Mutating a nanobody against a nucleotidyltransferase from an Omnitrophica bacterium

The surface covered by this nanobody centers on an exposed strand of its target, a nucleotidyltransferase from an Omnitrophica bacterium. Helices alongside the strand present largely hydrophobic side chains, and nearby loops add charged ones.

Target sequence: MVKKAEEVDSLIKSFAEELKKEIPVQKIYLFGSYATGNPEPGSDIDLIVVSSFFAKGRHISHMQYLFRKASKISTLIEPIPATPSEVKNPDKRVFIGQIIKTAKSYNFALK

Starting nanobody: EVQLVESGGGVVQPGGSLRLSCVASRIILSLYYIAWYRQTPGNQRDWLATILISGRAFYADSVKGRFTVSRDNAKNTVYLQMNSLRPEDTALYYCRDFFSDYWGQGTLVTVSS

Predicted structure:
Amino acid sequence: MVKKAEEVDSLIKSFAEELKKEIPVQKIYLFGSYATGNPEPGSDIDLIVVSSFFAKGRHISHMQYLFRKASKISTLIEPIPATPSEVKNPDKRVFIGQIIKTAKSYNFALK
Amino acid sequence: EVQLVESGGGVVQPGGSLRLSCVASRIILSLYYIAWYRQTPGNQRDWLATILISGRAFYADSVKGRFTVSRDNAKNTVYLQMNSLRPEDTALYYCRDFFSDYWGQGTLVTVSS
């Protein structure tokens, strides 16, 4: 019912590989209950996807894109777009800056 | 242009409670990430809480355990329930769509004895 850490890691890596077919993926942050070690059955896999692709265009379009790609991997994935600049110097006054303090990071080698 | 309207602010004593409302007229709020912020005089706006499309909520350390964000999809409204209020919670409170650069008028909360 609750997914194991290895399962979550595998889903995140599969999601990243699906995204890399079309956009650069610099980093993914896992946050929420799976990152804090308190998942319950049916908990979402909460992700921040860091890509320079998200620096232009509308955020709602980036969100729709990420949900569409996530649905190919798992419906539990709830992705949020972020840019490299938003995470490089995180602003404690905004959501992403607060959340990444306790997030688990997945770094990806660029091709 | 999307406009979110904050309401429910007022004057309360320390230890009291208030519930703030965030309403929109031209979007369906359940399709958006909604965040609450507050601003004290002379300072920048600080993030307090975010509710995701899934209904999951995340909180800044300063309010965790005292504030709760919720959503009523039938009323197209997001709430901020504030309990155990302290004088340092005195501020203008704003709700904002995560994807918008718009700021509303805010709703004033004053916590004083």
């Amino acid at each position: 019912m609750v997914k194991k850490a290895e399962e979550v890691d595998s889903l995140i890596k599969s999601f990243a590989e699906e995204l890399k077919k079309e956009i650069p993926v610099q980093k993914i942050y896992l946050f929420g209950s799976y990152a804090t070690g308190n998942p319950e059955p049916g908990s979402d896999i909460d992700l921040i996807v860091v890509s320079s692709f998200f620096a232009k265009g509308r955020h709602i379009s980036h969100m729709q894109y990420l949900f569409r790609k996530a649905s190919k991997i798992s419906t539990l994935i709830e992705p949020i777009p972020a840019t490299p600049s938003e995470v490089k110097n995180p602003d404690k006054r905004v959501f992403i800056g607060q959340i990444i303090k306790t997030a688990k990071s997945y770094n990806f080698a660029l091709k | 242009e999307v406009q979110l309207v904050e309401s429910g602010g007022g004057v309360v004593q320390p230890g009291g409670s208030l519930r703030l409302s965030c309403v929109a007229s031209r979007i369906i709020l359940s399709l958006y990430y909604i965040a609450w912020y507050r601003q004290t005089p002379g300072n920048q706006r600080d993030w307090l809480a975010t509710i995701l499309i899934s209904g999951r909520a995340f909180y800044a350390d300063s309010v965790k355990g005292r504030f709760t964000v919720s959503r009523d999809n039938a009323k197209n409204t997001v709430y901020l329930q504030m309990n155990s209020l302290r004088p340092e919670d005195t501020a203008l409170y704003y709700c904002r769509d995560f994807f918008s650069d718009y700021w509303g008028q805010g709703t004033l909360v004053t916590v004083s004895s």

Residues are numbered sequentially along each chain, without an antibody numbering scheme. All structures and effects on binding were computed from a model's assessment of the predicted interface, and none was measured. Each step mutated the parent, meaning the best nanobody so far.

Step 1. The first variant was Y33K+L52Y. In the parent, Y33 of CDR1 lay against target M63, E78 and I80 and hydrogen-bonded to E78, which L52 of CDR2 also touched. The variant ranked far lower and was discarded. It had no reliable docked structure. Loss of the ring at 33, crowding at 52, or both could have been responsible.

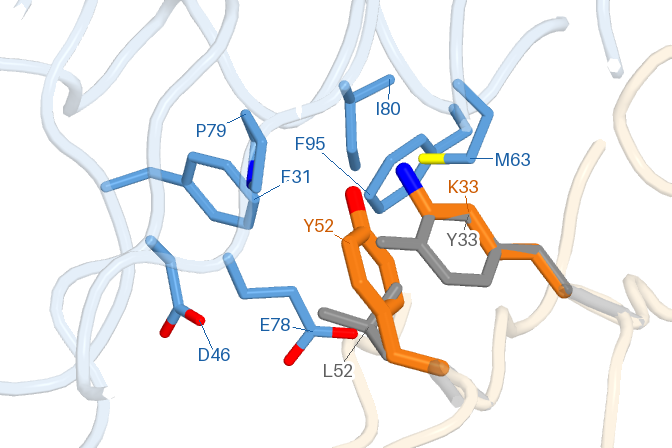
Y33K+L52Y laid onto the parent's pose near target M63, E78 and I80, with old side chains gray, new ones orange and target residues blue. Here and below, any dashes link polar atoms that lie close in one sampled model; the description keeps to bonds found in a majority of the models.

Step 2. L52I changed only the branching of the side chain resting on target E78. The result was a large predicted loss, and the model could not place the nanobody with confidence. Isoleucine is as hydrophobic as leucine but branches closer to the backbone, so the site probably discriminated by shape.

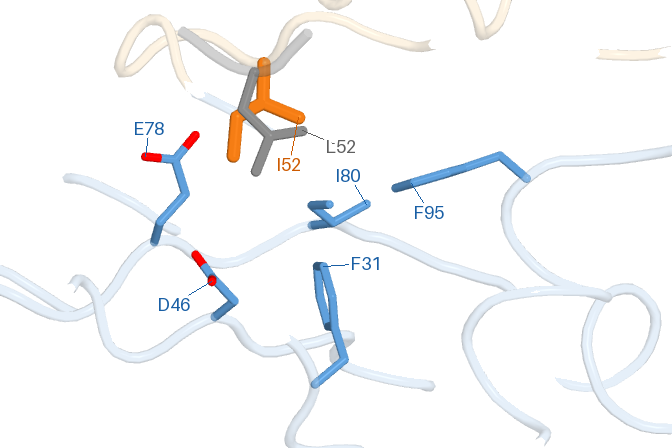
L52I beside target F31, D46, E78 and I80.

Step 3. R56Q removed the charge from a CDR2 residue that formed a salt bridge with target D46. Predicted binding was essentially unchanged, and the parent was retained. Glutamine hydrogen-bonded to the same aspartate, suggesting that a neutral polar partner was sufficient.

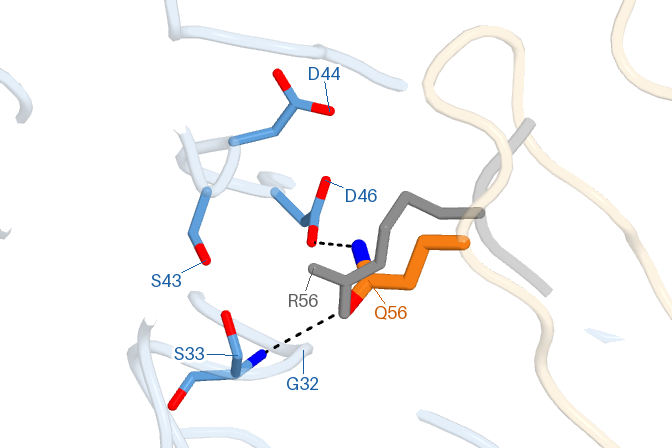
R56Q near target S43, D44 and D46.

Step 4. I53L altered a CDR2 residue whose side chain met target F67 and whose backbone hydrogen-bonded to target E78. The mutation was predicted to be tolerated, though it offered no advantage and was not kept. Leucine preserved both interactions, and binder Y33 gained a hydrogen bond to the backbone of target P79. Branching apparently mattered less here than at position 52.

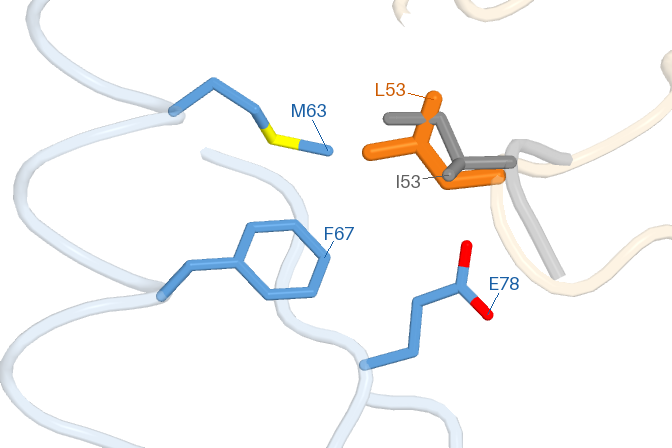
I53L with target M63, F67 and E78.

Step 5. Y33V put a small aliphatic group in place of the tyrosine spanning target M63, E78 and I80. On its own, it was predicted to be severely damaging. No dependable pose emerged, plausibly because valine could neither cover the same surface nor form a side-chain hydrogen bond.

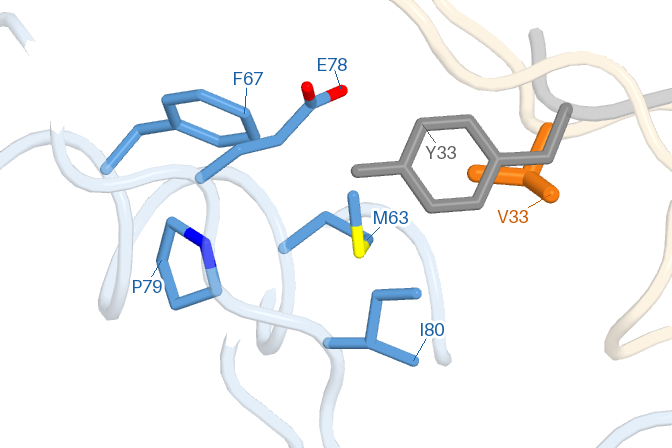
Y33V facing target M63, E78, P79 and I80.

Step 6. Y33D+T50I changed that tyrosine again, together with a CDR2 threonine in contact with target F95. This pair ranked far below the parent, and its placement was uncertain. A short, acidic side chain would be a poor match for target M63, I80 and the similarly charged E78, although T50I may also have contributed.

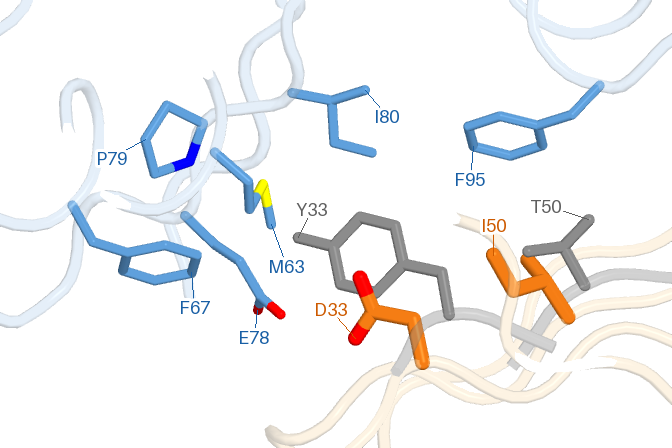
Y33D+T50I among target M63, E78, I80 and F95.

Step 7. R56L+F58L replaced the arginine paired with target D46 and the CDR2 phenylalanine lying against target F31, G32, F95 and I99. Predicted binding was sharply reduced, with no convincing complex. Unlike the glutamine of step 3, leucine at 56 could not hydrogen-bond to the aspartate, and leucine at 58 offered less surface than a ring. Either deficit might explain the result.

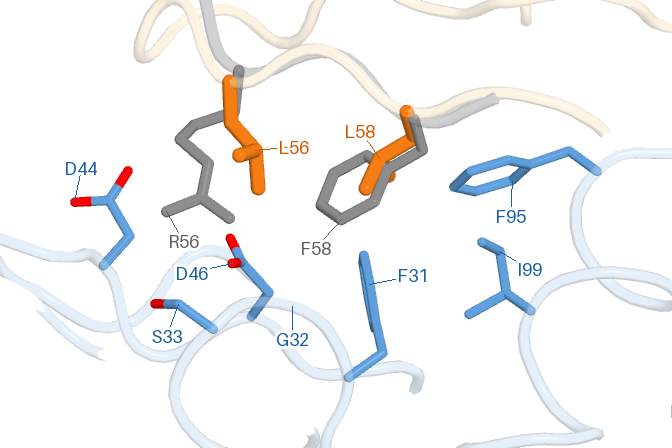
R56L+F58L near target F31, G32, D46, F95 and I99.

Step 8. L52V shortened the leucine next to target E78. It was expected to hurt binding greatly, and the model again found no secure arrangement. Valine shares isoleucine's branching near the backbone, which strengthened the inference that leucine's shape and reach mattered.

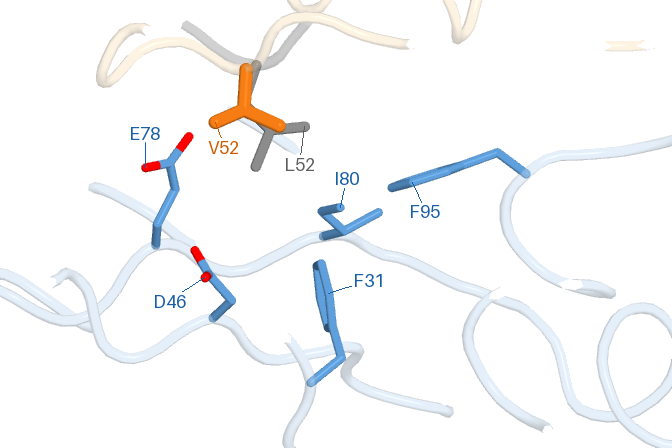
L52V beside target F31, D46, E78 and I80.

Step 9. T50N+F99Q introduced amides at the threonine touching target F95 and at a CDR3 phenylalanine touching target H59 and M63. The variant ranked lower and lacked a trustworthy pose. Losing the ring against the target helix was a plausible cause, but the two mutations were not separated.

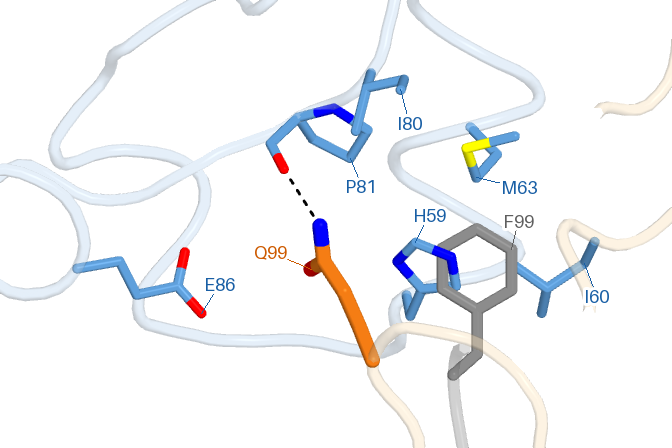
F99Q, one of the two mutations, near target H59, I60, M63 and P81.

Step 10. In S54K+S100G, the CDR2 serine had hydrogen-bonded to target D44 and E78, whereas the CDR3 serine had no persistent contact. Predicted binding improved, and this variant became the parent. K54 formed a salt bridge with target D44, reached the backbone of target T75 and I77, and lay along E78 while keeping the backbone hydrogen bond to it. Binder Y33 also bonded to the backbone of target P79. A long, positive side chain seemed well suited to this acidic patch, although G100, still without steady contact, could have affected the shape of its loop.

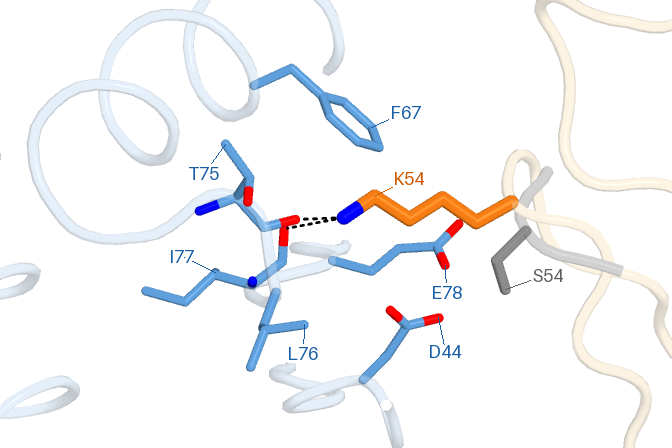
S54K, one of the two mutations, with target D44, T75, I77 and E78.

Step 11. Y33F+D101F removed the hydroxyl from the tyrosine now bonded to the backbone of target P79 and replaced a CDR3 aspartate that only grazed target H59. A large predicted loss followed, and the docking was unreliable. Phenylalanine at 33 could not make that hydrogen bond, but the added bulk and lost charge at 101 might have mattered as well.

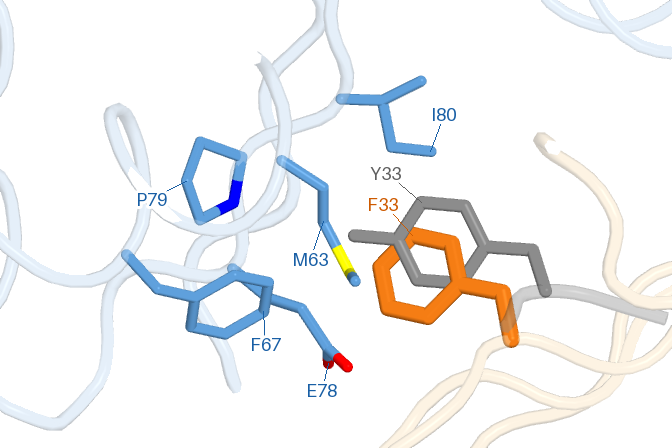
Y33F, shown without its companion mutation, near target M63, E78, P79 and I80.

Step 12. T50R+L52I altered the CDR2 residues touching target F95 and E78, respectively. The combination was predicted to be highly damaging and gave no credible pose. L52I alone had done much the same in step 2, so little could be learned about arginine at 50.

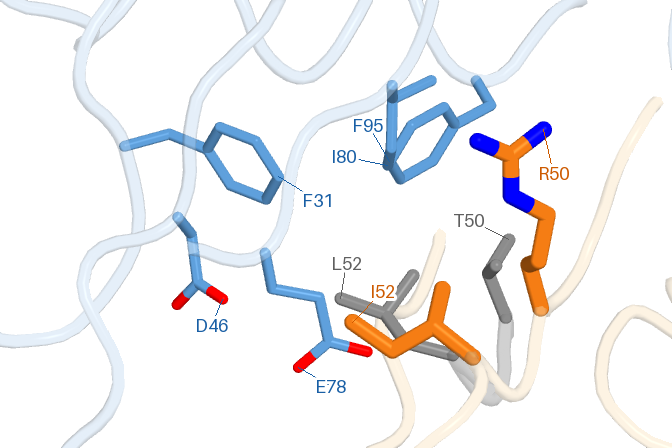
T50R+L52I near target F31, E78, I80 and F95.

Step 13. L52N exchanged the leucine against target E78 for a polar residue of roughly similar outline. It ranked far lower, with the nanobody's position unresolved. Together with the isoleucine and valine results, this suggested that the site required both leucine's shape and its hydrophobicity.

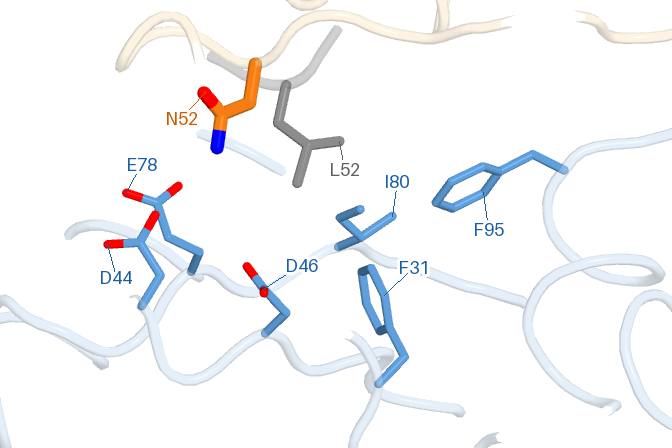
L52N among target F31, D46, E78 and I80.

Step 14. Y32V+F98V shrank two aromatic residues: Y32 of CDR1 had touched target I60, and F98 of CDR3 had touched target I80, F95 and I96. Predicted binding was reduced. V32 had no lasting contact, V98 only brushed target F95, and binder F99 lost its packing against target M63 and P81. The loss may have reflected this wider loosening and could not be assigned to either mutation.

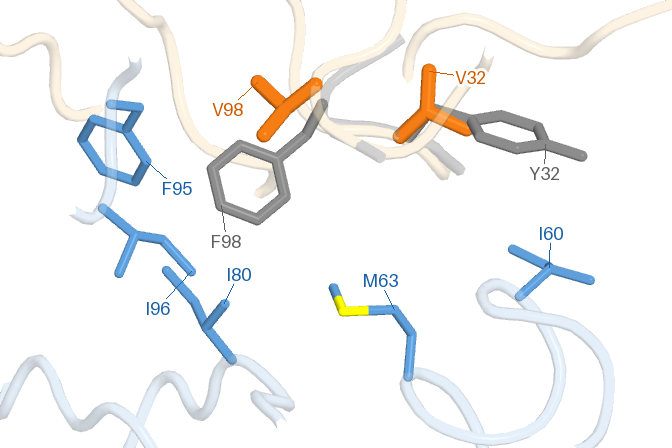
Y32V+F98V with target I60, M63, I80, F95 and I96.

Step 15. F58M+F98T replaced the ring against target F31, G32 and F95 and the ring against target I80, F95 and I96. The variant ranked about level with the parent, which stayed in place. Flexible, hydrophobic M58 packed against target F31, F95 and I99, while T98 made no consistent contact. The ring at 98 thus appeared dispensable, at least in this combination.

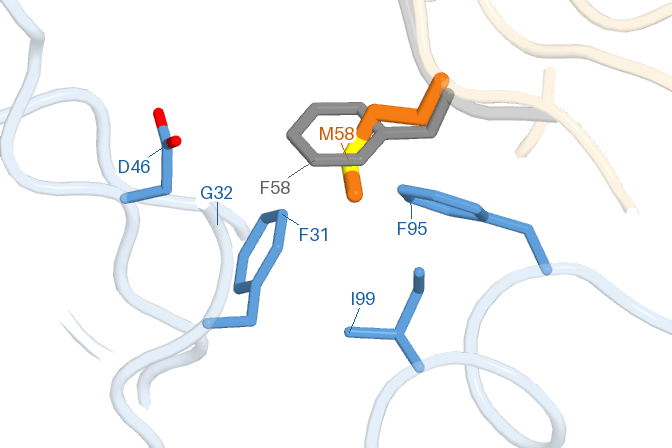
F58M, one of the two mutations, near target F31, G32, F95 and I99.

Step 16. F58Y+F99Y added a hydroxyl to each of two rings, the first touching target F31, G32 and F95 and the second target H59, M63 and P81. The pair was predicted to be advantageous and was carried forward. Both tyrosines kept those contacts, and Y58 also reached target I99 and hydrogen-bonded to target D46, although binder K54 lost its salt bridge with target D44. Adding a polar bond without sacrificing packing was a likely benefit, but neither mutation was tested alone.

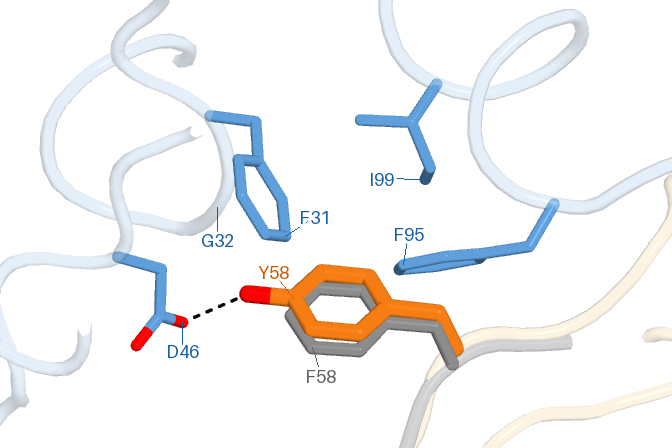
F58Y, one of the two mutations, with target F31, G32, D46, F95 and I99.

Step 17. Y33F+T50E removed the hydroxyl bonded to the backbone of target P79 and placed a charge at the residue touching target F95. The variant ranked below the parent. F33 packed against target M63, F67, E78 and I80 without the hydrogen bond, E50 still met F95, and binder Y37 lost contact with target V94. Both variants containing Y33F had now ranked lower, consistent with a useful hydroxyl, though each carried a second mutation.

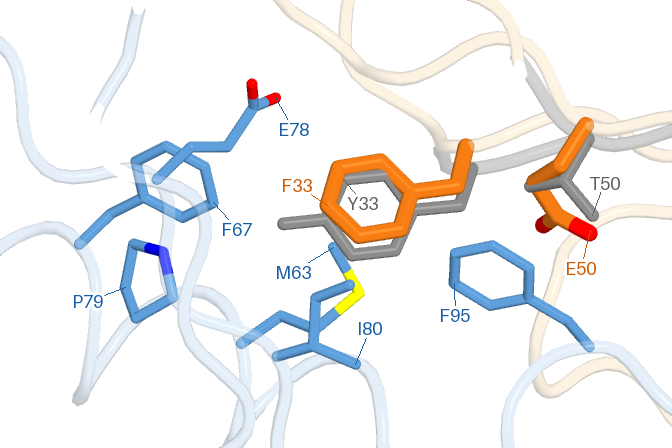
Y33F+T50E among target M63, F67, P79, I80 and F95.

Step 18. K54N+Y58F shortened the lysine bonded to the backbone of target T75, I77 and E78 and removed the hydroxyl bonded to target D46. These mutations were expected to hurt substantially. N54 hydrogen-bonded to target D44 and E78 but lost the backbone bonds, F58 kept its packing without the bond to D46, and binder Y37 no longer touched target V94. Because earlier parents had accommodated F58, suspicion fell more on K54N, although its effect was not isolated.

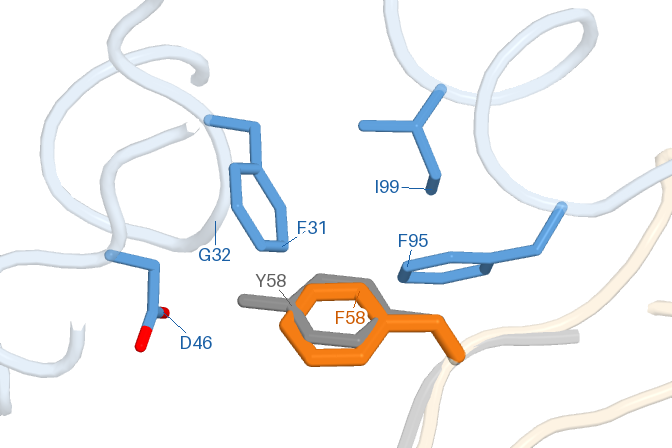
Y58F, shown without its companion mutation, near target F31, G32, D46 and F95.

Step 19. F98E substituted an acidic residue for the CDR3 ring lying against target I80, F95 and I96. This single mutation gave a predicted gain and was kept. E98 touched only target F95, while binder L52 gained contact with target I80. Removing the ring may have let the neighboring residues settle differently, but the contacts did not explain why glutamate was favored.

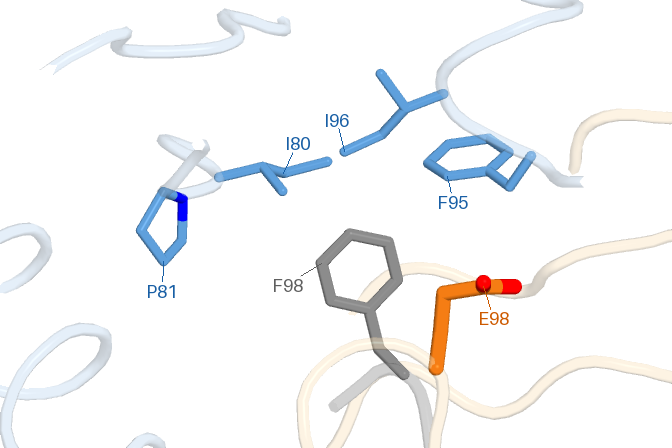
F98E with target I80, P81, F95 and I96.

The best design overall was the product of step 19, carrying S54K+F58Y+F98E+F99Y+S100G. It ranked far higher than the starting nanobody, and its interface was predicted with confidence.

Final nanobody: EVQLVESGGGVVQPGGSLRLSCVASRIILSLYYIAWYRQTPGNQRDWLATILIKGRAYYADSVKGRFTVSRDNAKNTVYLQMNSLRPEDTALYYCRDEYGDYWGQGTLVTVSS

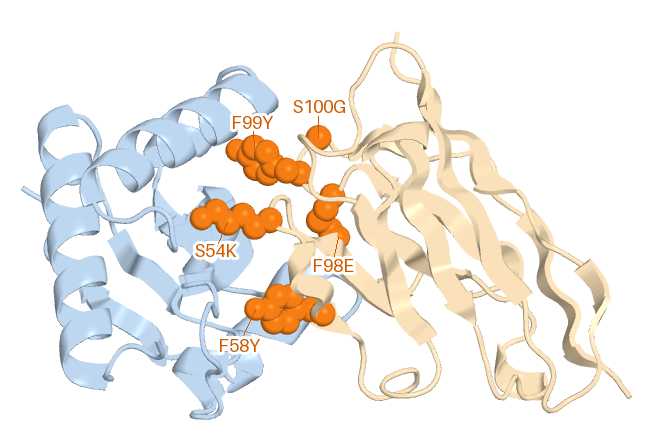
The final complex, with the target pale blue, the nanobody pale orange and side chains that differ from the start as orange spheres.

Against this target, the predictions favored a closely fitted center on the strand around target E78 and I80. Binder Y33 supplied a ring against target M63 and I80 and a hydrogen bond to the backbone of P79. Binder L52 sat against target F31, D46, E78 and I80, and even close relatives of leucine were predicted to be very damaging. Position 53 accepted either isoleucine or leucine against target F67.

Around that center, the favored side chains combined packing with hydrogen bonding, though they arrived in pairs of mutations. Binder K54 reached the target backbone at T75 and I77, Y58 covered target F31 and F95 while bonding to D46, and Y99 lay along target H59, H62 and M63 and bonded to H62. Position 56 tolerated a neutral polar residue, and position 98 ranked higher with glutamate than with phenylalanine. The binder's framework residues Y37, Q44, D46 and W47 engaged the target's R93–F95 segment but were never mutated.

The predictions argued most firmly against replacing binder L52 or giving up the ring at 33. Replacing binder Y32, T50 or K54, or removing the ring at 99, also accompanied predicted losses, but only in combinations, so those cautions were less certain.